A phenylalanine on a strand of the target, a RelE family toxin of a type II toxin-antitoxin system from uncultured Tessaracoccus sp., anchors this site: three side chains of the starting nanobody rest against it. All structures and binding effects here come from computation, and none was measured in a laboratory.

Target sequence: MAWTIEFTTKAAKAFRKLDKPVQRRIATFLRDVADGEPRRKGKPLKADLAGLWRWPVGDWRVVANLEDDVLLILVVDVDHRSRVYTQ

Starting nanobody: QVQLVESGGGLVQPGGSLRLSCAASGFTVSTYHMAWFRQAPGKEREGVSWLRAGTGTATYVDSVKDRFTISRHNANNTVYLQMNMLKPEDTAIYYCAAISANFRADLPGLYEYWGQGTQVTVSS

The predicted pose of the binder on its target:
């Protein structure tokens, strides 16, 4: 059972600006989670932000919305892991 | 075990035509999004044309629309790029690439498999 991976326009722009090795690492991670249970390796964002989830990928963080009824992982943000967001 | 091998590049005069081939092994081309990318000297690699997994819906960047045609032939597991009315700005190394159908096709960094590239030079 494979999830579909999509990116918002903002997330796609952010992804395009990443160094190539970082893009590859994120792509490899996304292929892995798309083939399984994406929530197993992630954490929900604080305050029930519309079902958003986050995953660490090296020094980077991927944030996505999960739509189970259509098996969609919609990546909404990719950013450098802050040393700080302990919400 | 997956391999993409491009061929058909060469030197051609402006207004000429070339047909690029991308022979695939290790997977079935109709089950993947297939794409052609190109990279001119000193420039970033850019998408040229895409063929959607399953349906085979073709899309193109504006600069090649109506001049280039992407297609596939499932019996020989090969993707083609017919390039007509070639211009000097089409000069580049052309790469065939493949990505699983569950990913969007317009982000080069998501592509899993790449060919070695074939040179196209358009010069008078």
């Amino acid at each position: 059972m494979a999830w579909t991976i999509e990116f918002t326009t903002k997330a796609a722009k952010a992804f395009r600006k990443l160094d190539k090795p970082v893009q590859r690492r994120i792509a490899t991670f996304l292929r892995d989670v798309a083939d399984g249970e994406p929530r197993r390796k992630g954490k929900p964002l604080k305050a029930d932000l519309a079902g958003l989830w986050r995953w660490p990928v090296g020094d980077w963080r991927v944030v996505a919305n999960l739509e189970d009824d259509v098996l969609l992982i919609l990546v909404v943000d990719v950013d450098h892991r802050s040393r700080v967001y302990t919400q | 075990q997956v391999q993409l091998v491009e061929s058909g590049g060469g030197l051609v005069q402006p207004g000429g035509s070339l047909r690029l081939s991308c022979a695939a092994s290790g997977f079935t081309v109709s089950t993947y999004h297939m794409a052609w990318f190109r990279q001119a000297p000193g420039k970033e690699r850019e998408g040229v044309s895409w063929l959607r997994a399953g349906t085979g819906t073709a899309t193109y960047v504006d600069s090649v629309k109506d001049r280039f045609t992407i297609s596939r032939h499932n019996a020989n597991n090969t993707v083609y790029l017919q390039m007509n009315m070639l211009k000097p700005e089409d000069t580049a190394i052309y790469y065939c690439a493949a990505i699983s159908a569950n990913f969007r096709a317009d982000l080069p960094g998501l592509y899993e498999y790449w060919g070695q590239g074939t040179q196209v030079t358009v010069s008078s």

Numbering is sequential along each chain, with no antibody scheme. Below, residues numbered up to 35 are the target's and higher ones the binder's. The phenylalanine is Phe7, and the nanobody engages its strand and the neighbouring helical surface through CDR3. Each round modifies the template, meaning the best design so far.

## Round 1

The pair p.Leu107Lys + p.Leu110Tyr is predicted to weaken binding greatly. In the template, Leu107 lies against target Phe7, Ala12 and Arg16, and Leu110 against Phe7, Phe15 and Ala27. The variant has no reliable pose, but lysine plausibly brings unwelcome charge to this largely nonpolar patch, and tyrosine may crowd it.

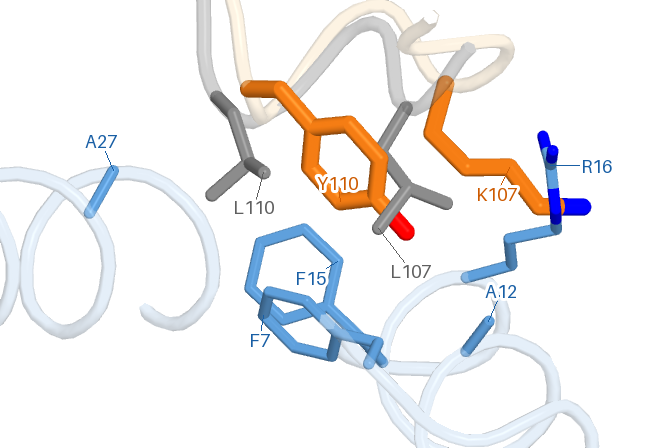
The substitutions p.Leu107Lys + p.Leu110Tyr are overlaid on the template pose, old side chains gray and new ones orange, with target Phe7, Phe15 and Arg16 in blue. The close-ups each come from a single predicted structure, whose polar contacts are dashed; the discussion ignores those that don't recur across predictions.

## Round 2

With p.Leu107Ile + p.Gly109Ile, computed binding drops sharply, and the binder cannot be placed with confidence. Isoleucine keeps Leu107's hydrophobicity but branches closer to the backbone. Gly109 only grazes target Phe15, Gln23, Arg24 and Ala27, yet a bulky replacement could clash or distort the loop.

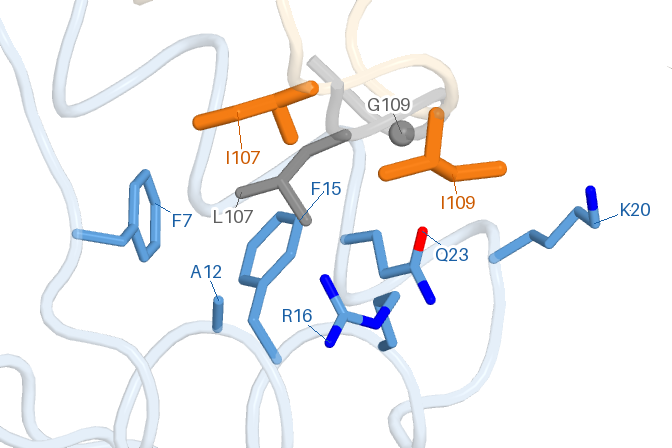
The substitutions p.Leu107Ile + p.Gly109Ile appear with target Phe7, Phe15, Arg16 and Gln23.

## Round 3

The substitutions p.Asp106Ser + p.Glu112Asp give a large predicted loss. Asp106 forms a salt bridge with target Arg16, which neutral serine cannot replace. Glu112 rests on target Arg31, and aspartate keeps its charge with less reach. No dependable pose emerges to separate these effects.

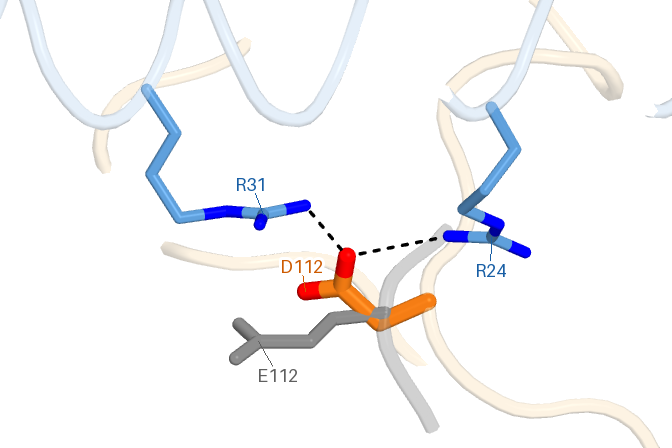
The substitution p.Glu112Asp is shown beside target Arg24 and Arg31.

## Round 4

The variant p.Leu107Ser + p.Glu112Arg is predicted to bind much more weakly, and its placement is uncertain. Serine offers little of the nonpolar surface that Leu107 lays on target Phe7. Arginine at 112 reverses the charge next to target Arg31, probably adding repulsion.

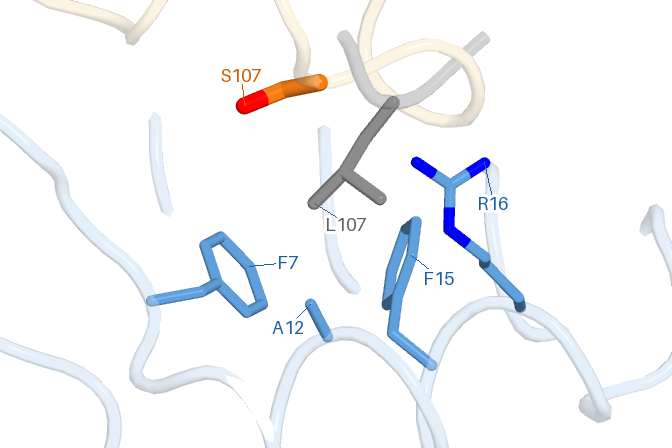
The substitution p.Leu107Ser is overlaid on the template pose near target Phe7, Ala12, Phe15 and Arg16.

## Round 5

Together, p.Leu110Asp + p.Glu112Asn are predicted to be very harmful, leaving no convincing complex. Aspartate would put a charge where Leu110 meets the rings of target Phe7 and Phe15, and burying charge is costly. Asparagine also removes the negative charge beside Arg31.

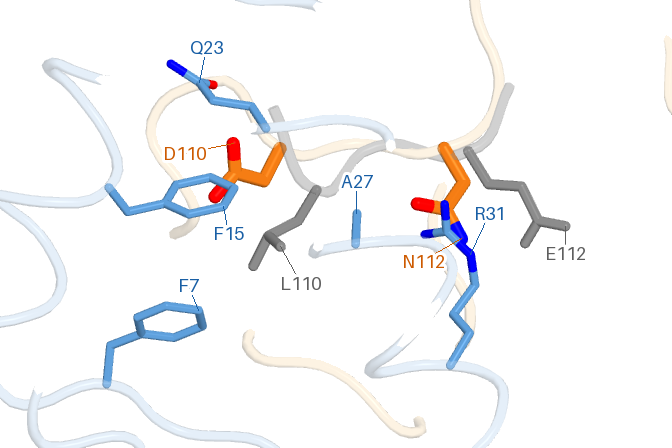
The substitutions p.Leu110Asp + p.Glu112Asn are laid onto the template pose with target Phe7, Phe15, Ala27 and Arg31.

## Round 6

For p.Phe103Trp + p.Leu107Asn, computed binding falls steeply. Phe103 fits against target Ile5, Leu30 and Arg31, where tryptophan's larger ring may lack room. Asparagine is near leucine in size but polar, a likely mismatch for Phe7. The variant's geometry is too uncertain to test either idea.

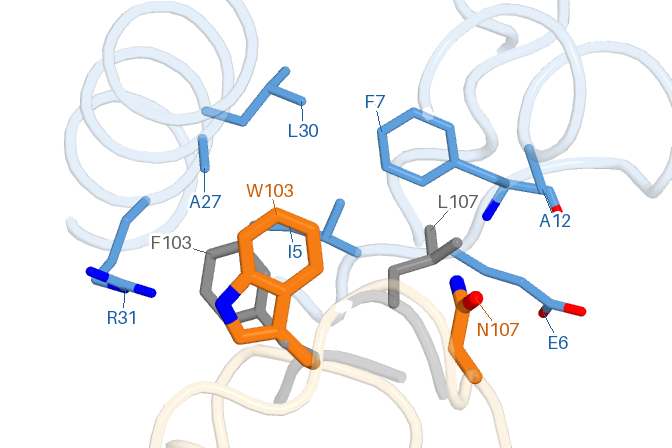
The substitutions p.Phe103Trp + p.Leu107Asn are shown among target Ile5, Phe7, Leu30 and Arg31.

## Round 7

The combination p.Asn102Ile + p.Arg104Glu brings a heavy predicted loss and no trustworthy pose. Asn102 and Arg104 both make backbone hydrogen bonds with target Ile5, like paired strands. Asn102 also bonds to the Trp3 backbone, and Arg104 to that of Phe7. Isoleucine has no side-chain hydrogen bonds to offer, and glutamate may repel nearby target Glu6.

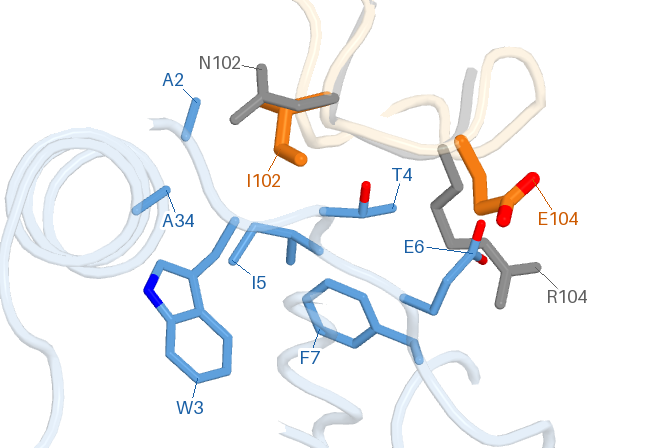
The substitutions p.Asn102Ile + p.Arg104Glu are overlaid on the template pose along target Trp3, Ile5, Glu6 and Phe7.

## Round 8

The pair p.Gly54Asn + p.Glu112Asp is predicted to strengthen binding, and the variant becomes the template. Where Glu112 simply rested on target Arg31, Asp112 forms a salt bridge with it, suggesting that the shorter acid positions its charge better. Position 54, in CDR2, has no persistent target contact before or after, though an indirect contribution is possible.

Elsewhere, Ser100 gains contact with Arg31, Asn102 with Ala34, and Phe103 with Ala27. Arg104 loses its hold on Phe7, and Asp106 its backbone hydrogen bond to Arg16. Since Asp112 is accommodated here, p.Asp106Ser becomes the likelier cause of the predicted loss in round 3.

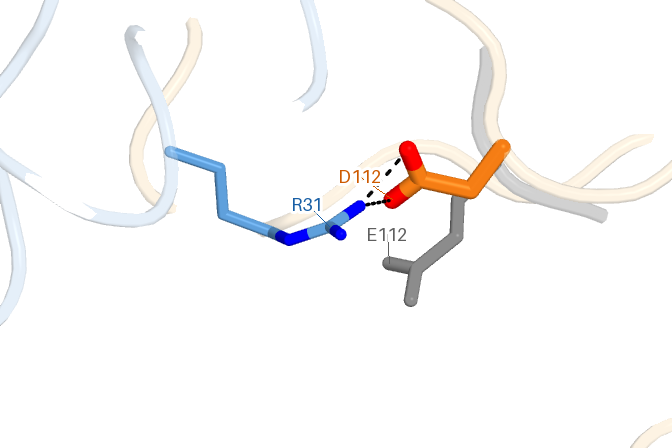
The substitution p.Glu112Asp is shown with target Arg31.

## Round 9

Adding p.Ile99Glu + p.Ser100Arg is predicted to weaken binding severely, with no clear docking arrangement. Ser100 lies against target Arg31, so arginine would bring bulk and like charge to a close contact. Ile99 makes no lasting target contact but might support the loop.

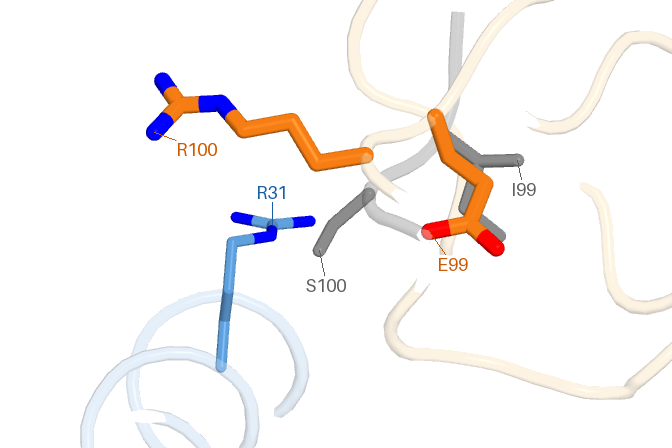
The substitutions p.Ile99Glu + p.Ser100Arg appear near target Arg31.

## Round 10

Computed binding goes far down with p.Ser100Arg + p.Gly109Glu, and the pose is unresolved. Arg100 may again conflict with target Arg31. Glutamate could in principle pair with Arg24, but as in round 2, replacing Gly109 may cost the loop space or flexibility.

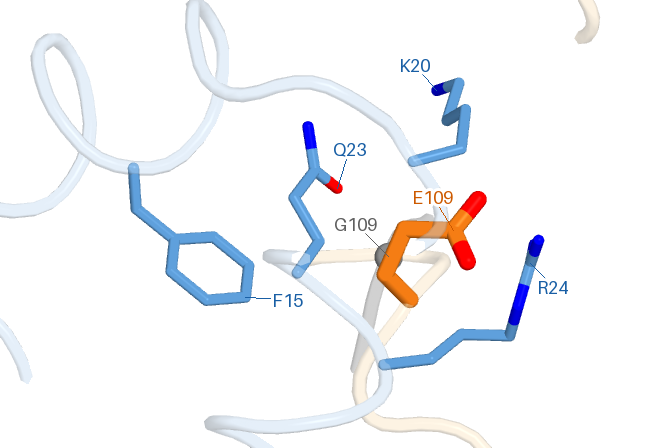
The substitution p.Gly109Glu is shown with target Phe15, Lys20, Gln23 and Arg24.

## Round 11

The variant p.Ile99Glu + p.Pro108Val is predicted to bind far more weakly and lacks a credible pose. Neither original residue touches the target consistently, so contacts do not explain this. Proline restricts the backbone, and losing it may loosen the loop between Leu107 and Leu110.

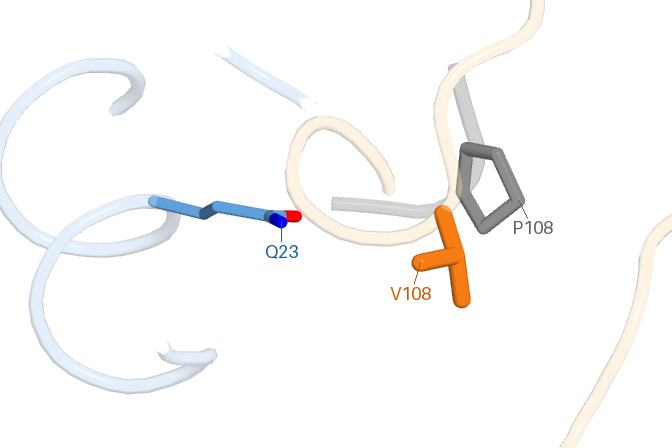
The substitution p.Pro108Val appears near target Gln23.

## Round 12

A large predicted loss follows p.Thr57Ser + p.Ile99Glu, with no well-defined complex. Again, neither position has a stable target contact to lose. All three Glu99 variants fare poorly, here with only a conservative CDR2 partner, which suggests that Ile99 helps shape CDR3.

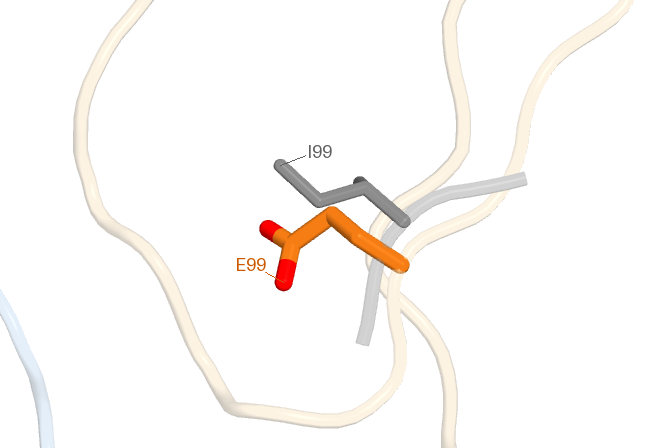
The substitution p.Ile99Glu is shown with no target residue close enough to draw.

## Round 13

The substitutions p.Arg104Trp + p.Leu110Ile are predicted to be strongly harmful. In this template, Arg104 lies along target Thr4 and Glu6 and forms a salt bridge with Glu6, which tryptophan cannot make. Isoleucine may fit Phe7, Phe15 and Ala27 less well than Leu110 does. No reliable pose shows which matters more.

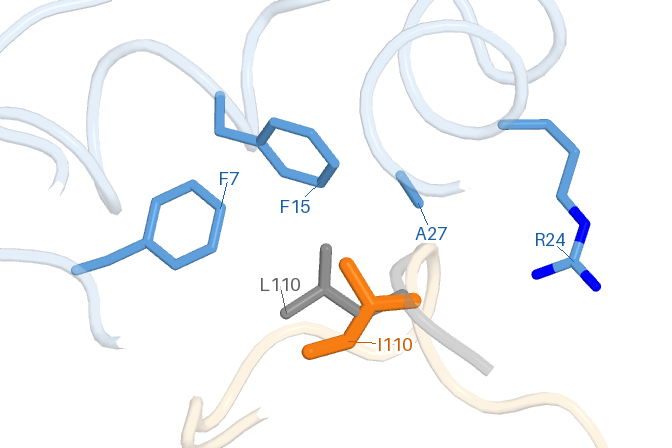
The substitution p.Leu110Ile is shown with target Phe7, Phe15, Arg24 and Ala27.

## Round 14

Trimming two side chains, p.Leu107Ala + p.Asp112Ala, is predicted to weaken binding greatly. Leu107 covers target Phe7, Ala12, Phe15 and Arg16, whereas Ala107 keeps no regular contact. Ala112 gives up the Arg31 salt bridge and only brushes Gln23, Arg24 and Ala27.

The binder shifts: Phe103 leaves Arg31, and Arg104 loses Thr4 and its backbone bond to Ile5. New contacts, from Asn102 to Ile5 and from Tyr113 to Arg24 and Thr28, apparently fail to compensate.

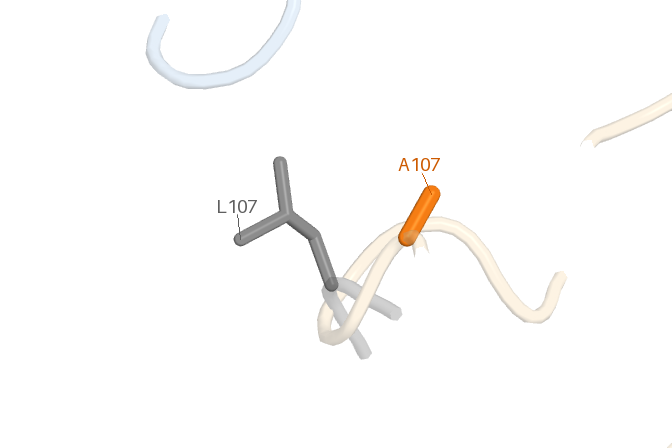
The substitution p.Leu107Ala is shown with the old binder laid onto the new pose and no target residue close enough to draw.

## Round 15

With p.Arg52Leu + p.Ala105Ser, the nanobody is predicted to bind more tightly, and this becomes the template. Ala105 touches target Phe7, but Ser105 has no sustained target contact, and CDR2 position 52 has none either way. These contacts do not explain the predicted gain, which may reflect a better-supported loop and cannot be assigned to either substitution.

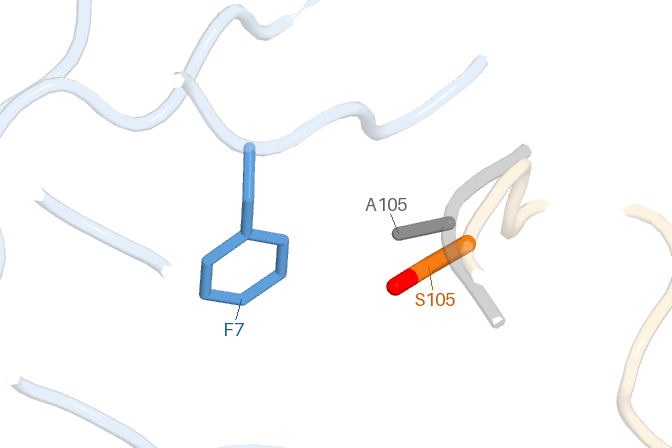
The substitution p.Ala105Ser is shown beside target Phe7.

## Round 16

The pair p.Leu110Ile + p.Asp112Thr sends computed binding sharply down, and the placement becomes unreliable. Asp112 now forms salt bridges with both target Arg24 and Arg31, which neutral threonine cannot preserve. Isoleucine may again disturb the fit against Phe7 and Phe15.

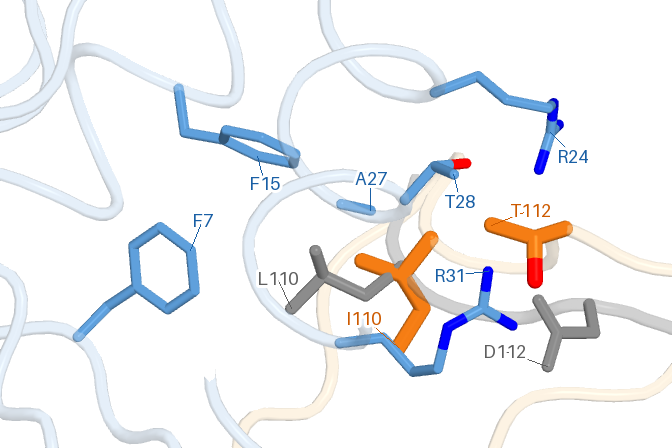
The substitutions p.Leu110Ile + p.Asp112Thr appear with target Phe7, Phe15, Arg24 and Arg31.

## What the predictions favor

The best design comes from round 15 and carries p.Arg52Leu + p.Gly54Asn + p.Ala105Ser + p.Glu112Asp. Its interface is modelled with confidence, and it is predicted to bind much more tightly than the starting nanobody.

Final nanobody: QVQLVESGGGLVQPGGSLRLSCAASGFTVSTYHMAWFRQAPGKEREGVSWLLANTGTATYVDSVKDRFTISRHNANNTVYLQMNMLKPEDTAIYYCAAISANFRSDLPGLYDYWGQGTQVTVSS

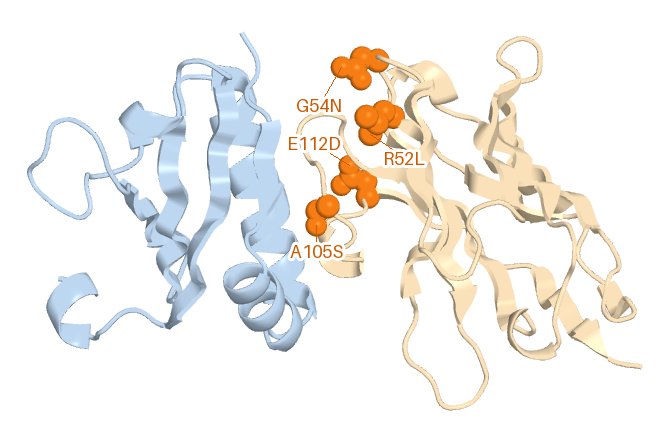
The whole final complex has the target in pale blue, the binder in pale orange and side chains that differ from the start as orange spheres.

The predictions favor a hydrophobic core on CDR3: Leu107 and Leu110 against target Phe7 and Phe15, and Phe103 against Ile5, Ala27, Leu30 and Arg31. Beside it, Asn102 and Arg104 pair with the Ile5 backbone, and Asn102 also hydrogen-bonds to Trp3 and Asp35. Acids meet the target's arginines, Asp106 at Arg16 and Asp112 at Arg24 and Arg31, while the backbones of Gly109 and Tyr111 bond to Arg24.

Because substitutions come in pairs, individual preferences remain inferences. The predictions favor keeping both leucines and both acids, small residues at 100 and 109, and the possible loop supports Ile99 and Pro108. They argue against polar or reshaped side chains in the core, positive charge beside target Arg31, and loss of the hydrogen bonds along the target's strand.